Reading a nanobody interface, mutation by mutation

The target is an OmpR/PhoB-type domain-containing protein from Hyphomicrobiales.

Target sequence: MPYLFEDFALDGDRRELRRGNELVPIEPQVFDLLQYLIGNRERVVSKDDLVDAVWQGRIVSDATLASRVNAARSALRDNGEQQRLVRTFPRRGFRFVGTVREEAGAEAIAPIEQAKPGLGIPARPSIAVLPFVNLSGDAD

Starting nanobody, numbered sequentially along the chain: QVQLQESGGGLVQAGGSLRLSCAASGNIFSRYAMGWYRQAPGKEREFVAAINIFGTPGYADSVKGRFTISRDNAKNTVYLQMNSLKPEDTAVYYCASGMGRYWGQGTQVTVSS

Predicted starting complex, target first:
């Protein structure tokens, strides 16, 4: 189920971060860090929790962790000064503070693959039924 | 209750393959990264491979390209596929999670020349 915030979409199943229609390059570990913070956005995530979930519990220096958090900020056009979306709480940890909407899972593509006699255009594409498949970028 | 249980160890010829499994109980599987460590006689326990809750793997340099870690979320199970085994891979292999808070009992892997 994609997380939507600002003009970003983070899709855990596709492991993709998009801004509008554009794919945002992101390292897999930084993606996992973002996904974890967004999924736990209701609380401050401690360094130990983040390392255990994302770094497989391996030892991670404070500098390495800070570098990965800053990489996450850069991917979201955030930074360590503004902390618009990923916020540091000194001595406590990190929190995703953006307003998140969760898209109801990718809806099944509605079956309109059959040729329609008479060339009728569907009167209303329904959002609850995803009838049209654009191979790139659904019209949501 | 047993929280992590390994299986799949045994004796194999050099160049052979084995697949280890680790079944997790409770909420361990969904909350923590899962990993494999090994300990040969007279040596310290060492990291082999781990996979985080999102399926991202990590490997020790000594096993990269030969071992593959994977997870099956439906079965709460982590697998270690070990190919091109060498006598140096002989050890007790432990499943671990929670930054070492949870350990399995270990399974012996013996690679003969």
């Amino acid at each position: 189920m994609p997380y939507l915030f600002e003009d970003f979409a983070l899709d855990g199943d596709r492991r993709e971060l998009r801004r509008g229609n554009e794919l945002v390059p992101i390292e897999p570990q930084v993606f996992d860090l973002l996904q974890y913070l967004i999924g736990n956005r209701e609380r401050v995530v401690s360094k130990d929790d983040l390392v255990d979930a994302v770094w497989q519990g391996r030892i991670v220096s404070d500098a390495t962790l800070a570098s990965r958090v800053n990489a996450a900020r850069s991917a979201l056009r955030d930074n360590g000064e503004q902390q618009r979306l990923v916020r540091t709480f000194p001595r406590r940890g990190f929190r995703f503070v953006g307003t998140v909407r969760e898209e109801a899972g990718a809806e099944a593509i509605a079956p309109i693959e059959q040729a329609k006699p008479g060339l009728g255009i569907p009167a209303r594409p329904s959002i609850a039924v995803l009838p049209f498949v654009n191979l790139s970028g659904d019209a949501d | 209750q047993v929280q992590l249980q390994e299986s799949g160890g045994g004796l194999v010829q050099a160049g052979g393959s084995l697949r280890l499994s680790c079944a997790a109980s409770g909420n361990i599987f969904s909350r923590y990264a899962m990993g494999w460590y090994r300990q040969a006689p007279g040596k310290e326990r060492e990291f082999v491979a781990a996979i985080n809750i999102f399926g991202t793997p990590g490997y020790a340099d000594s096993v990269k390209g030969r071992f593959t870690i994977s997870r099956d979320n439906a079965k709460n199970t982590v697998y270690l596929q070990m190919n091109s085994l060498k006598p140096e891979d002989t050890a007790v292999y432990y499943c671990a999670s929670g930054m070492g808070r949870y350990w399995g009992q270990g399974t012996q892997v013996t690679v003969s020349s």

All structures and mutation effects here are computed predictions, not measurements.

Q: Would skipping Thr56Gln, in the binder's CDR2, mean missing a better design?

A: No, predicted binding declines. Thr56 hydrogen-bonds to target Arg15 and Asp32, and through its backbone to target Gln56. The variant cannot be placed reliably, but glutamine may be too long for this polar spot. The starting design remains the current lead.

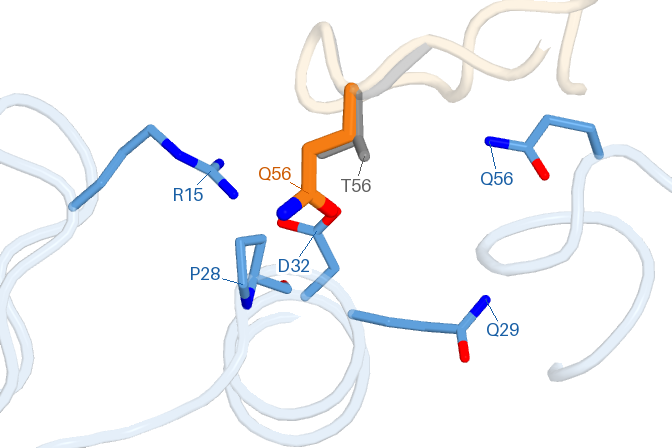
Thr56Gln overlaid on the earlier pose near target Arg15, Asp32 and Gln56, with the old side chain gray, the new orange and target residues blue. Throughout, dashed lines are the polar contacts of just the one model drawn; the text follows the consensus of the predictions, so the two can differ.

Q: What do Ala33Trp in CDR1 and Met99Pro in CDR3 together do to affinity?

A: They raise predicted affinity, and both are carried forward. Ala33 packed only against target Gln56. In a shifted pose, Trp33 spreads across target Asp52, Gln56 and Gly57 and makes a backbone-to-backbone hydrogen bond with Asp52. Pro99 keeps methionine's contact with Asp52 but leaves Gly57. The broad indole may cover this surface better, though this variant cannot separate the two mutations.

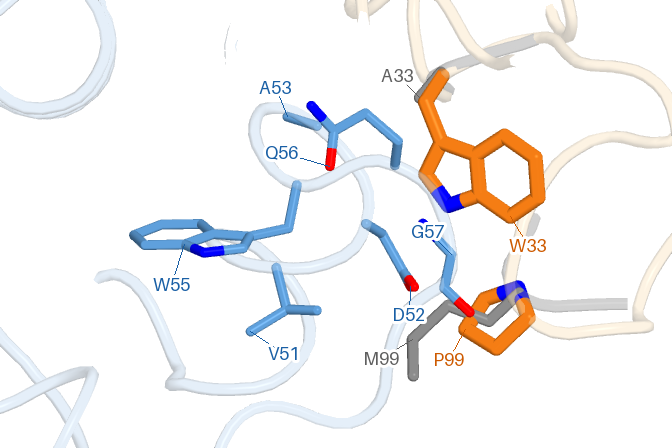
Ala33Trp and Met99Pro near target Asp52, Gln56 and Gly57, with the old binder overlaid on the new pose.

Q: Does the binder mutation Thr56Ser strengthen, weaken or preserve binding?

A: It roughly preserves it, by this estimate. In the current lead, Thr56 hydrogen-bonds only to target Asp32. Serine keeps that bond and, as the pose shifts, regains those to target Arg15 and Gln56, without a clear benefit. A short side chain with a hydroxyl seems sufficient. Thr56 stays.

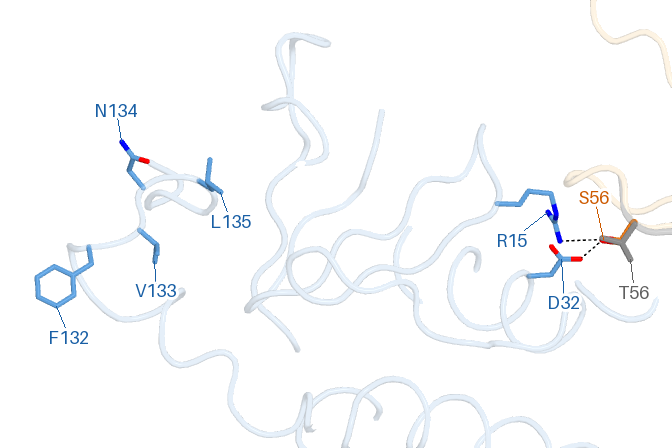
Thr56Ser near target Arg15 and Asp32.

Q: Does binding rise after Ile53Phe in CDR2?

A: No, it is predicted to fall sharply. Ile53 rests against target Tyr36 and Ala53, and its backbone hydrogen-bonds to that of Ala53. The variant has no dependable pose. A rigid ring may be too bulky where the backbones approach so closely.

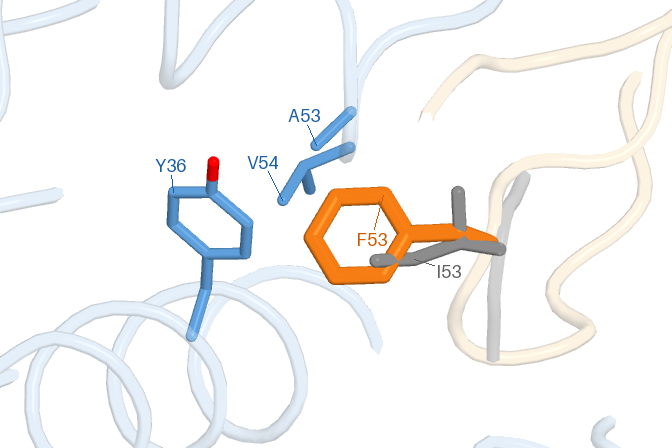
Ile53Phe overlaid on the earlier pose near target Tyr36 and Ala53.

Q: Would passing over the binder mutation Trp33Tyr cost us a stronger design?

A: No, modelled binding weakens. Tyrosine still packs against target Asp52, Gln56 and Gly57, but the pose moves and the backbone bond to Asp52 disappears. The smaller ring may seat the loop less well, so Trp33 stays.

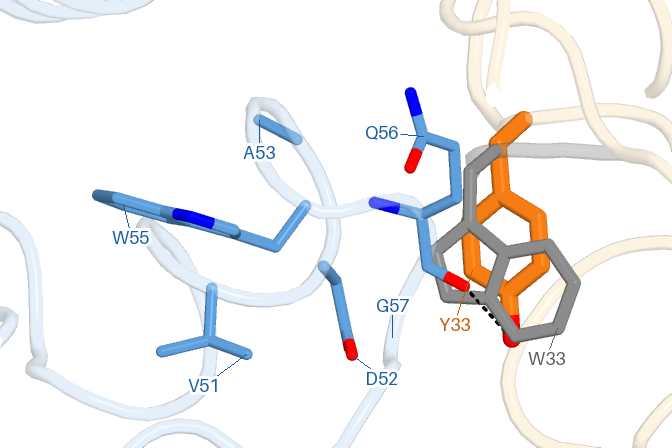
Trp33Tyr near target Asp52, Gln56 and Gly57.

Q: How does affinity respond to Trp33Ala combined with Phe54Tyr in CDR2?

A: The prediction is lower, and neither mutation is kept. In a shifted pose, Ala33 retains the backbone bond to target Asp52 but packs only against Gln56. Tyr54 touches target Asp32, Gln35 and Tyr36, just as phenylalanine did. Lost tryptophan packing is a plausible cause, but the added hydroxyl could also matter.

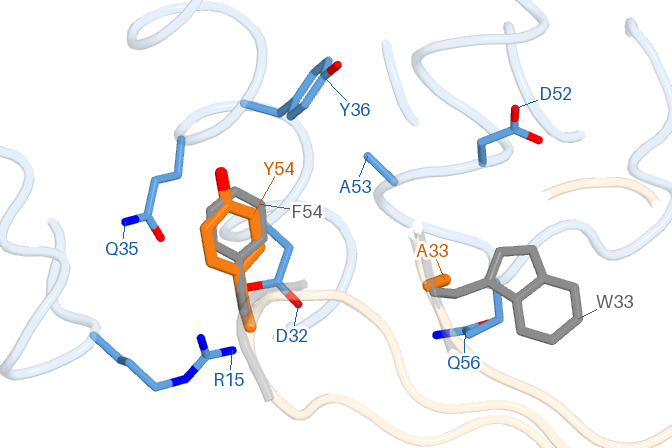
Trp33Ala and Phe54Tyr near target Asp32, Gln35, Tyr36, Asp52 and Gln56.

Q: What is your best estimate for Tyr32Ser in CDR1: stronger, weaker or unchanged binding?

A: Stronger, by this estimate, and the variant becomes the current lead. Both residues only graze target Asp52, so the contacts do not explain the gain. The pose shifts, and perhaps removing the ring lets the loop settle.

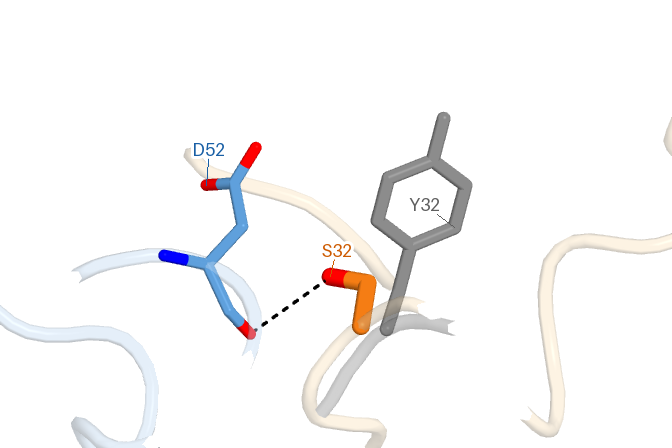
Tyr32Ser near target Asp52.

Q: Does binding increase with Pro57His and Tyr59Gly, both in CDR2?

A: No, computed binding drops steeply. Histidine, like proline, merely brushes target Gln56. Tyr59 made a backbone hydrogen bond to target Arg58, whereas glycine has no stable contact. The pose moves, costing binder Tyr37 its bond to the backbone of target Gly57, binder Phe47 its packing against target Arg58, and binder Ile53 its backbone bond. Losing proline and gaining glycine could each loosen the loop, and their effects cannot be separated.

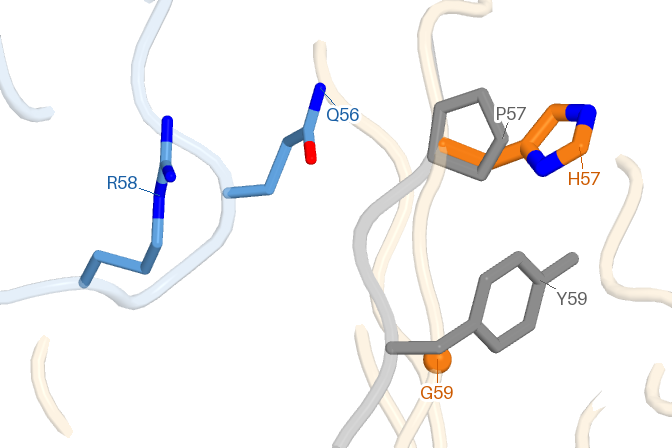
Pro57His and Tyr59Gly near target Gln56 and Arg58.

Q: Suppose we set aside Gly58Arg in CDR2. Would we miss a better binder?

A: Yes, it is predicted to bind better, and it joins the current lead. Glycine hardly touched target Gln56. The new arginine hydrogen-bonds to that residue's backbone and packs against both it and target Arg58. These gains apparently outweigh two neighboring positive charges and the lost contacts of binder Tyr37 and Phe47.

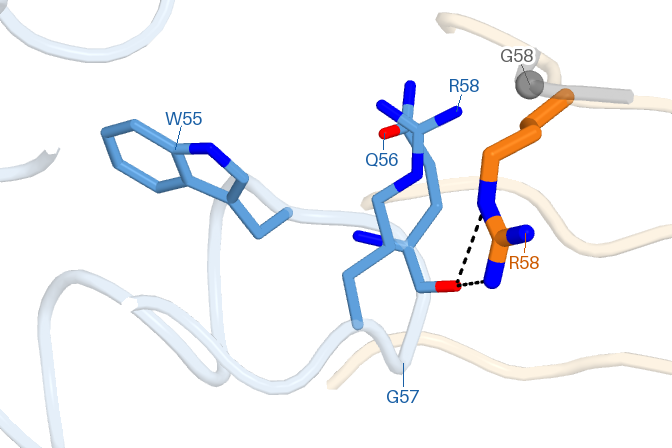
Gly58Arg near target Gln56 and Arg58.

Q: Tell me what Gly98Tyr in CDR3 does to affinity.

A: It greatly lowers predicted affinity. Gly98 lies at the fringe of target Asp52, and the variant finds no convincing pose. There may be no room for a ring, or the loop may need glycine's backbone freedom.

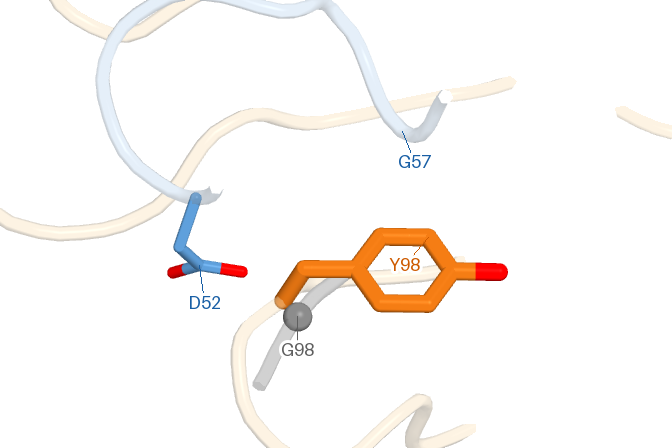
Gly98Tyr overlaid on the earlier pose near target Asp52 and Gly57.

Q: Would you expect the binder mutation Phe54Ile to strengthen, weaken or preserve binding?

A: It is expected to weaken it considerably. Phe54 lies against Asp32, Gln35 and Tyr36 on a target helix, while the variant's placement is uncertain. Tyrosine kept those contacts earlier, suggesting that a flat ring suits this patch better than a branched aliphatic group.

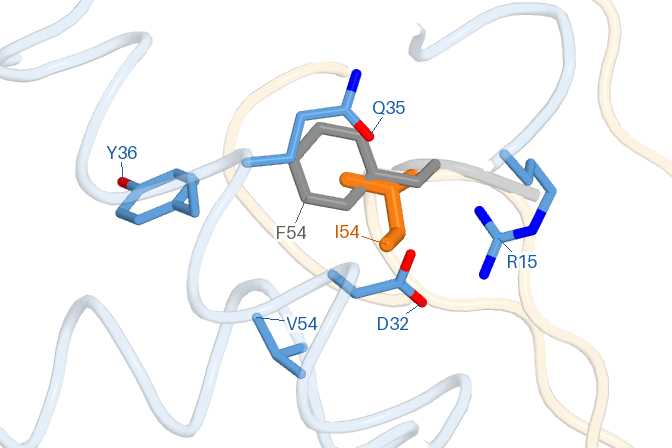
Phe54Ile overlaid on the earlier pose near target Asp32, Gln35 and Tyr36.

Q: Determine whether binding rises after the binder mutation Ser32Arg.

A: No, predicted binding falls a long way. In the current lead, Ser32 now hydrogen-bonds to target Asp52. Arginine scarcely touches it despite the opposite charge, and new packing between binder Asn52 and target Gln56 does not compensate. As with tyrosine, size may be the problem.

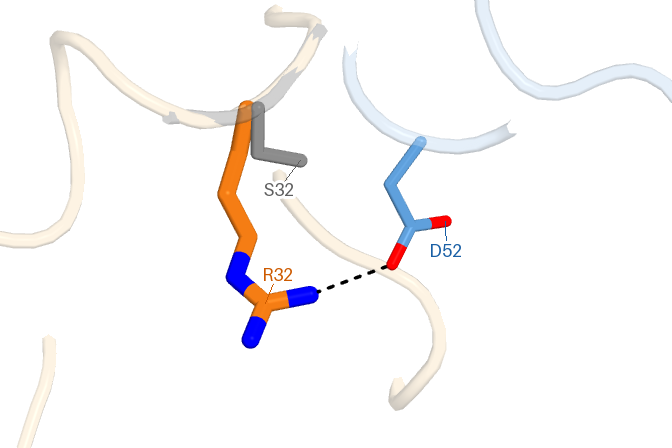
Ser32Arg near target Asp52.

Q: If we leave out Ala50Lys in CDR2, do we lose a better binder?

A: No, modelled binding is far weaker. Ala50 packs against target Gln56, and the lysine variant yields no trustworthy pose. A long, charged side chain probably cannot fit where a methyl group sits.

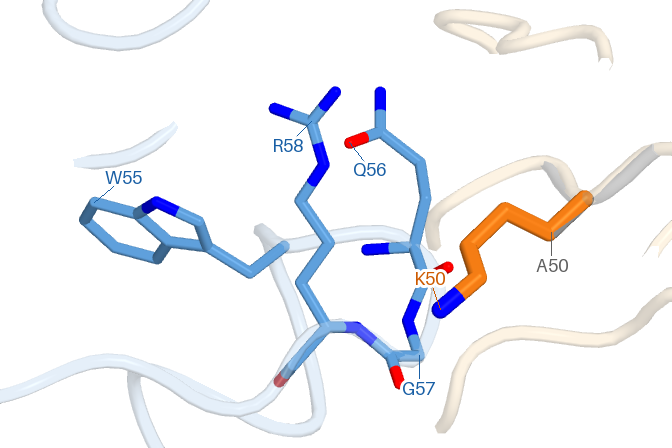
Ala50Lys overlaid on the earlier pose near target Gln56.

Q: What happens to affinity with Asn52Ser and Pro57Thr, both in CDR2?

A: It drops greatly in the prediction. Asn52 hydrogen-bonds to target Asp32 and the backbone of Val54, and packs against Val54. Serine makes only glancing contacts, and Thr57 loses proline's light touch on target Gln56. The backbone bonds of binder Ile53 and Thr56 also vanish. Serine may be too short to bridge both partners, although losing proline could contribute.

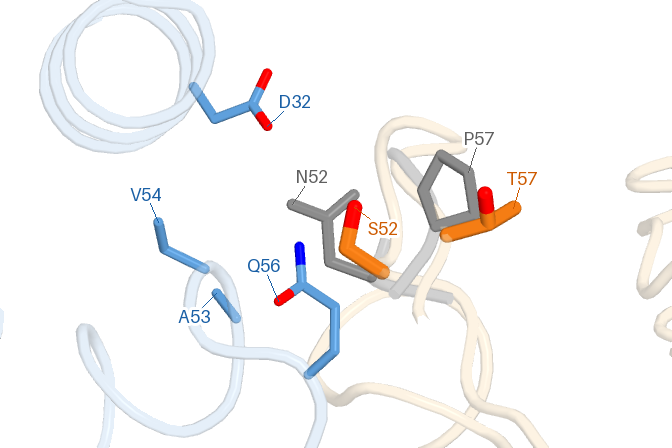
Asn52Ser and Pro57Thr near target Asp32, Val54 and Gln56.

Q: Could you estimate whether the binder mutation Ser32Lys helps, harms or preserves binding?

A: It harms it severely, by this estimate. Lysine replaces serine's hydrogen bond to target Asp52 with a salt bridge, and binder Asn52 gains packing against target Gln56. These contacts do not explain the decline, but tyrosine, arginine and lysine all trail serine, suggesting that smallness matters more than charge here.

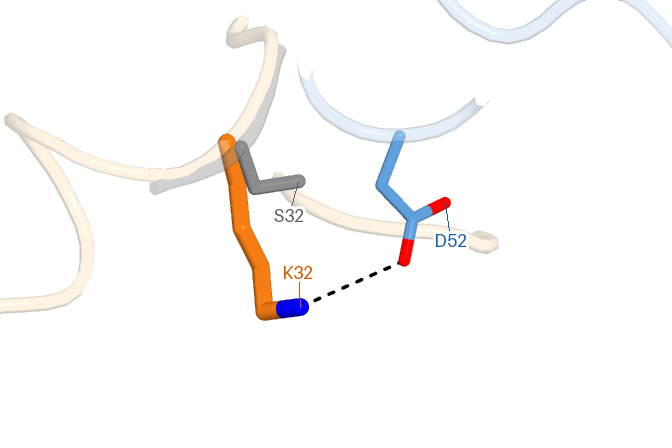
Ser32Lys near target Asp52.

Q: Does binding go up after the binder mutation Ala50Asn?

A: No, computed binding falls heavily. Asn50 trades alanine's packing for hydrogen bonds with target Gln56, which binder Asn52 now also touches. However, binder Trp33 and Ile53 lose their backbone bonds, and binder Asn52 no longer packs against target Val54. As with lysine, extra bulk may disturb the surrounding fit.

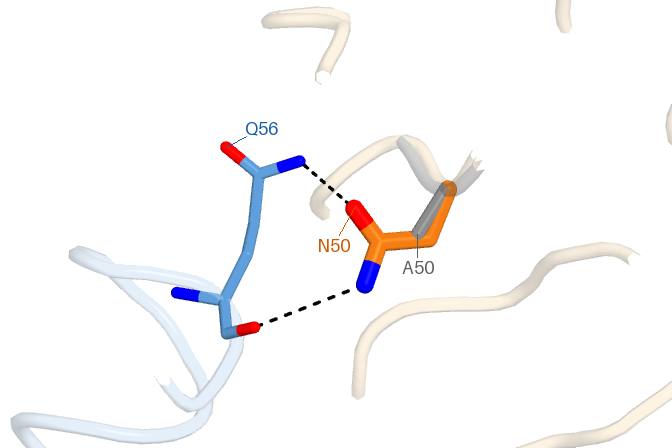
Ala50Asn near target Gln56, with the old binder overlaid on the new pose.

The best design overall carries Tyr32Ser, Ala33Trp, Gly58Arg and Met99Pro. It is predicted to bind far better than the start, with a confidently modelled interface.

Final sequence: QVQLQESGGGLVQAGGSLRLSCAASGNIFSRSWMGWYRQAPGKEREFVAAINIFGTPRYADSVKGRFTISRDNAKNTVYLQMNSLKPEDTAVYYCASGPGRYWGQGTQVTVSS

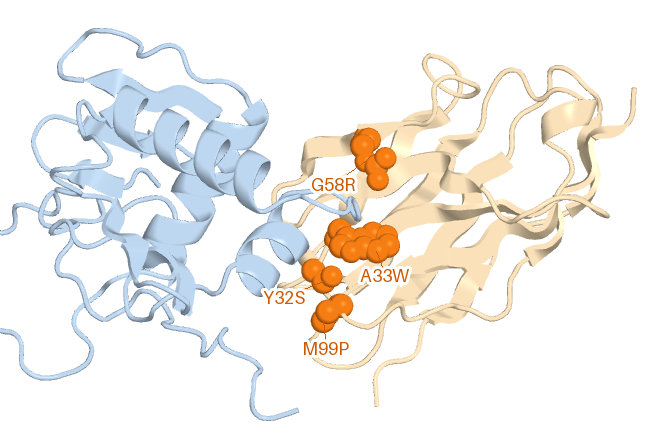
The final complex, with the target pale blue, the binder pale orange and side chains that differ from the start as orange spheres.

The predictions favor a binder that grips two neighboring parts of this target. Against target Asp52 and the Gln56 to Arg58 loop, they favor a small hydroxyl side chain at binder position 32, tryptophan at 33, alanine at 50 and arginine at 58. Around target Arg15, Asp32, Gln35, Tyr36, Ala53 and Val54, they favor binder Asn52 as a hydrogen-bonding bridge, isoleucine at 53, an aromatic ring at 54, and threonine or serine at 56. Binder Pro99, Asn52, Pro57 and Tyr59 were tested only in paired mutations, so their individual value is less certain.

The predictions argue against larger side chains at binder positions 32, 50, 53, 56 and 98, and against removing the rings at 33 and 54. A new salt bridge or hydrogen bond is no guarantee of improvement, especially when it displaces the backbone bonds to target Asp52 and Ala53.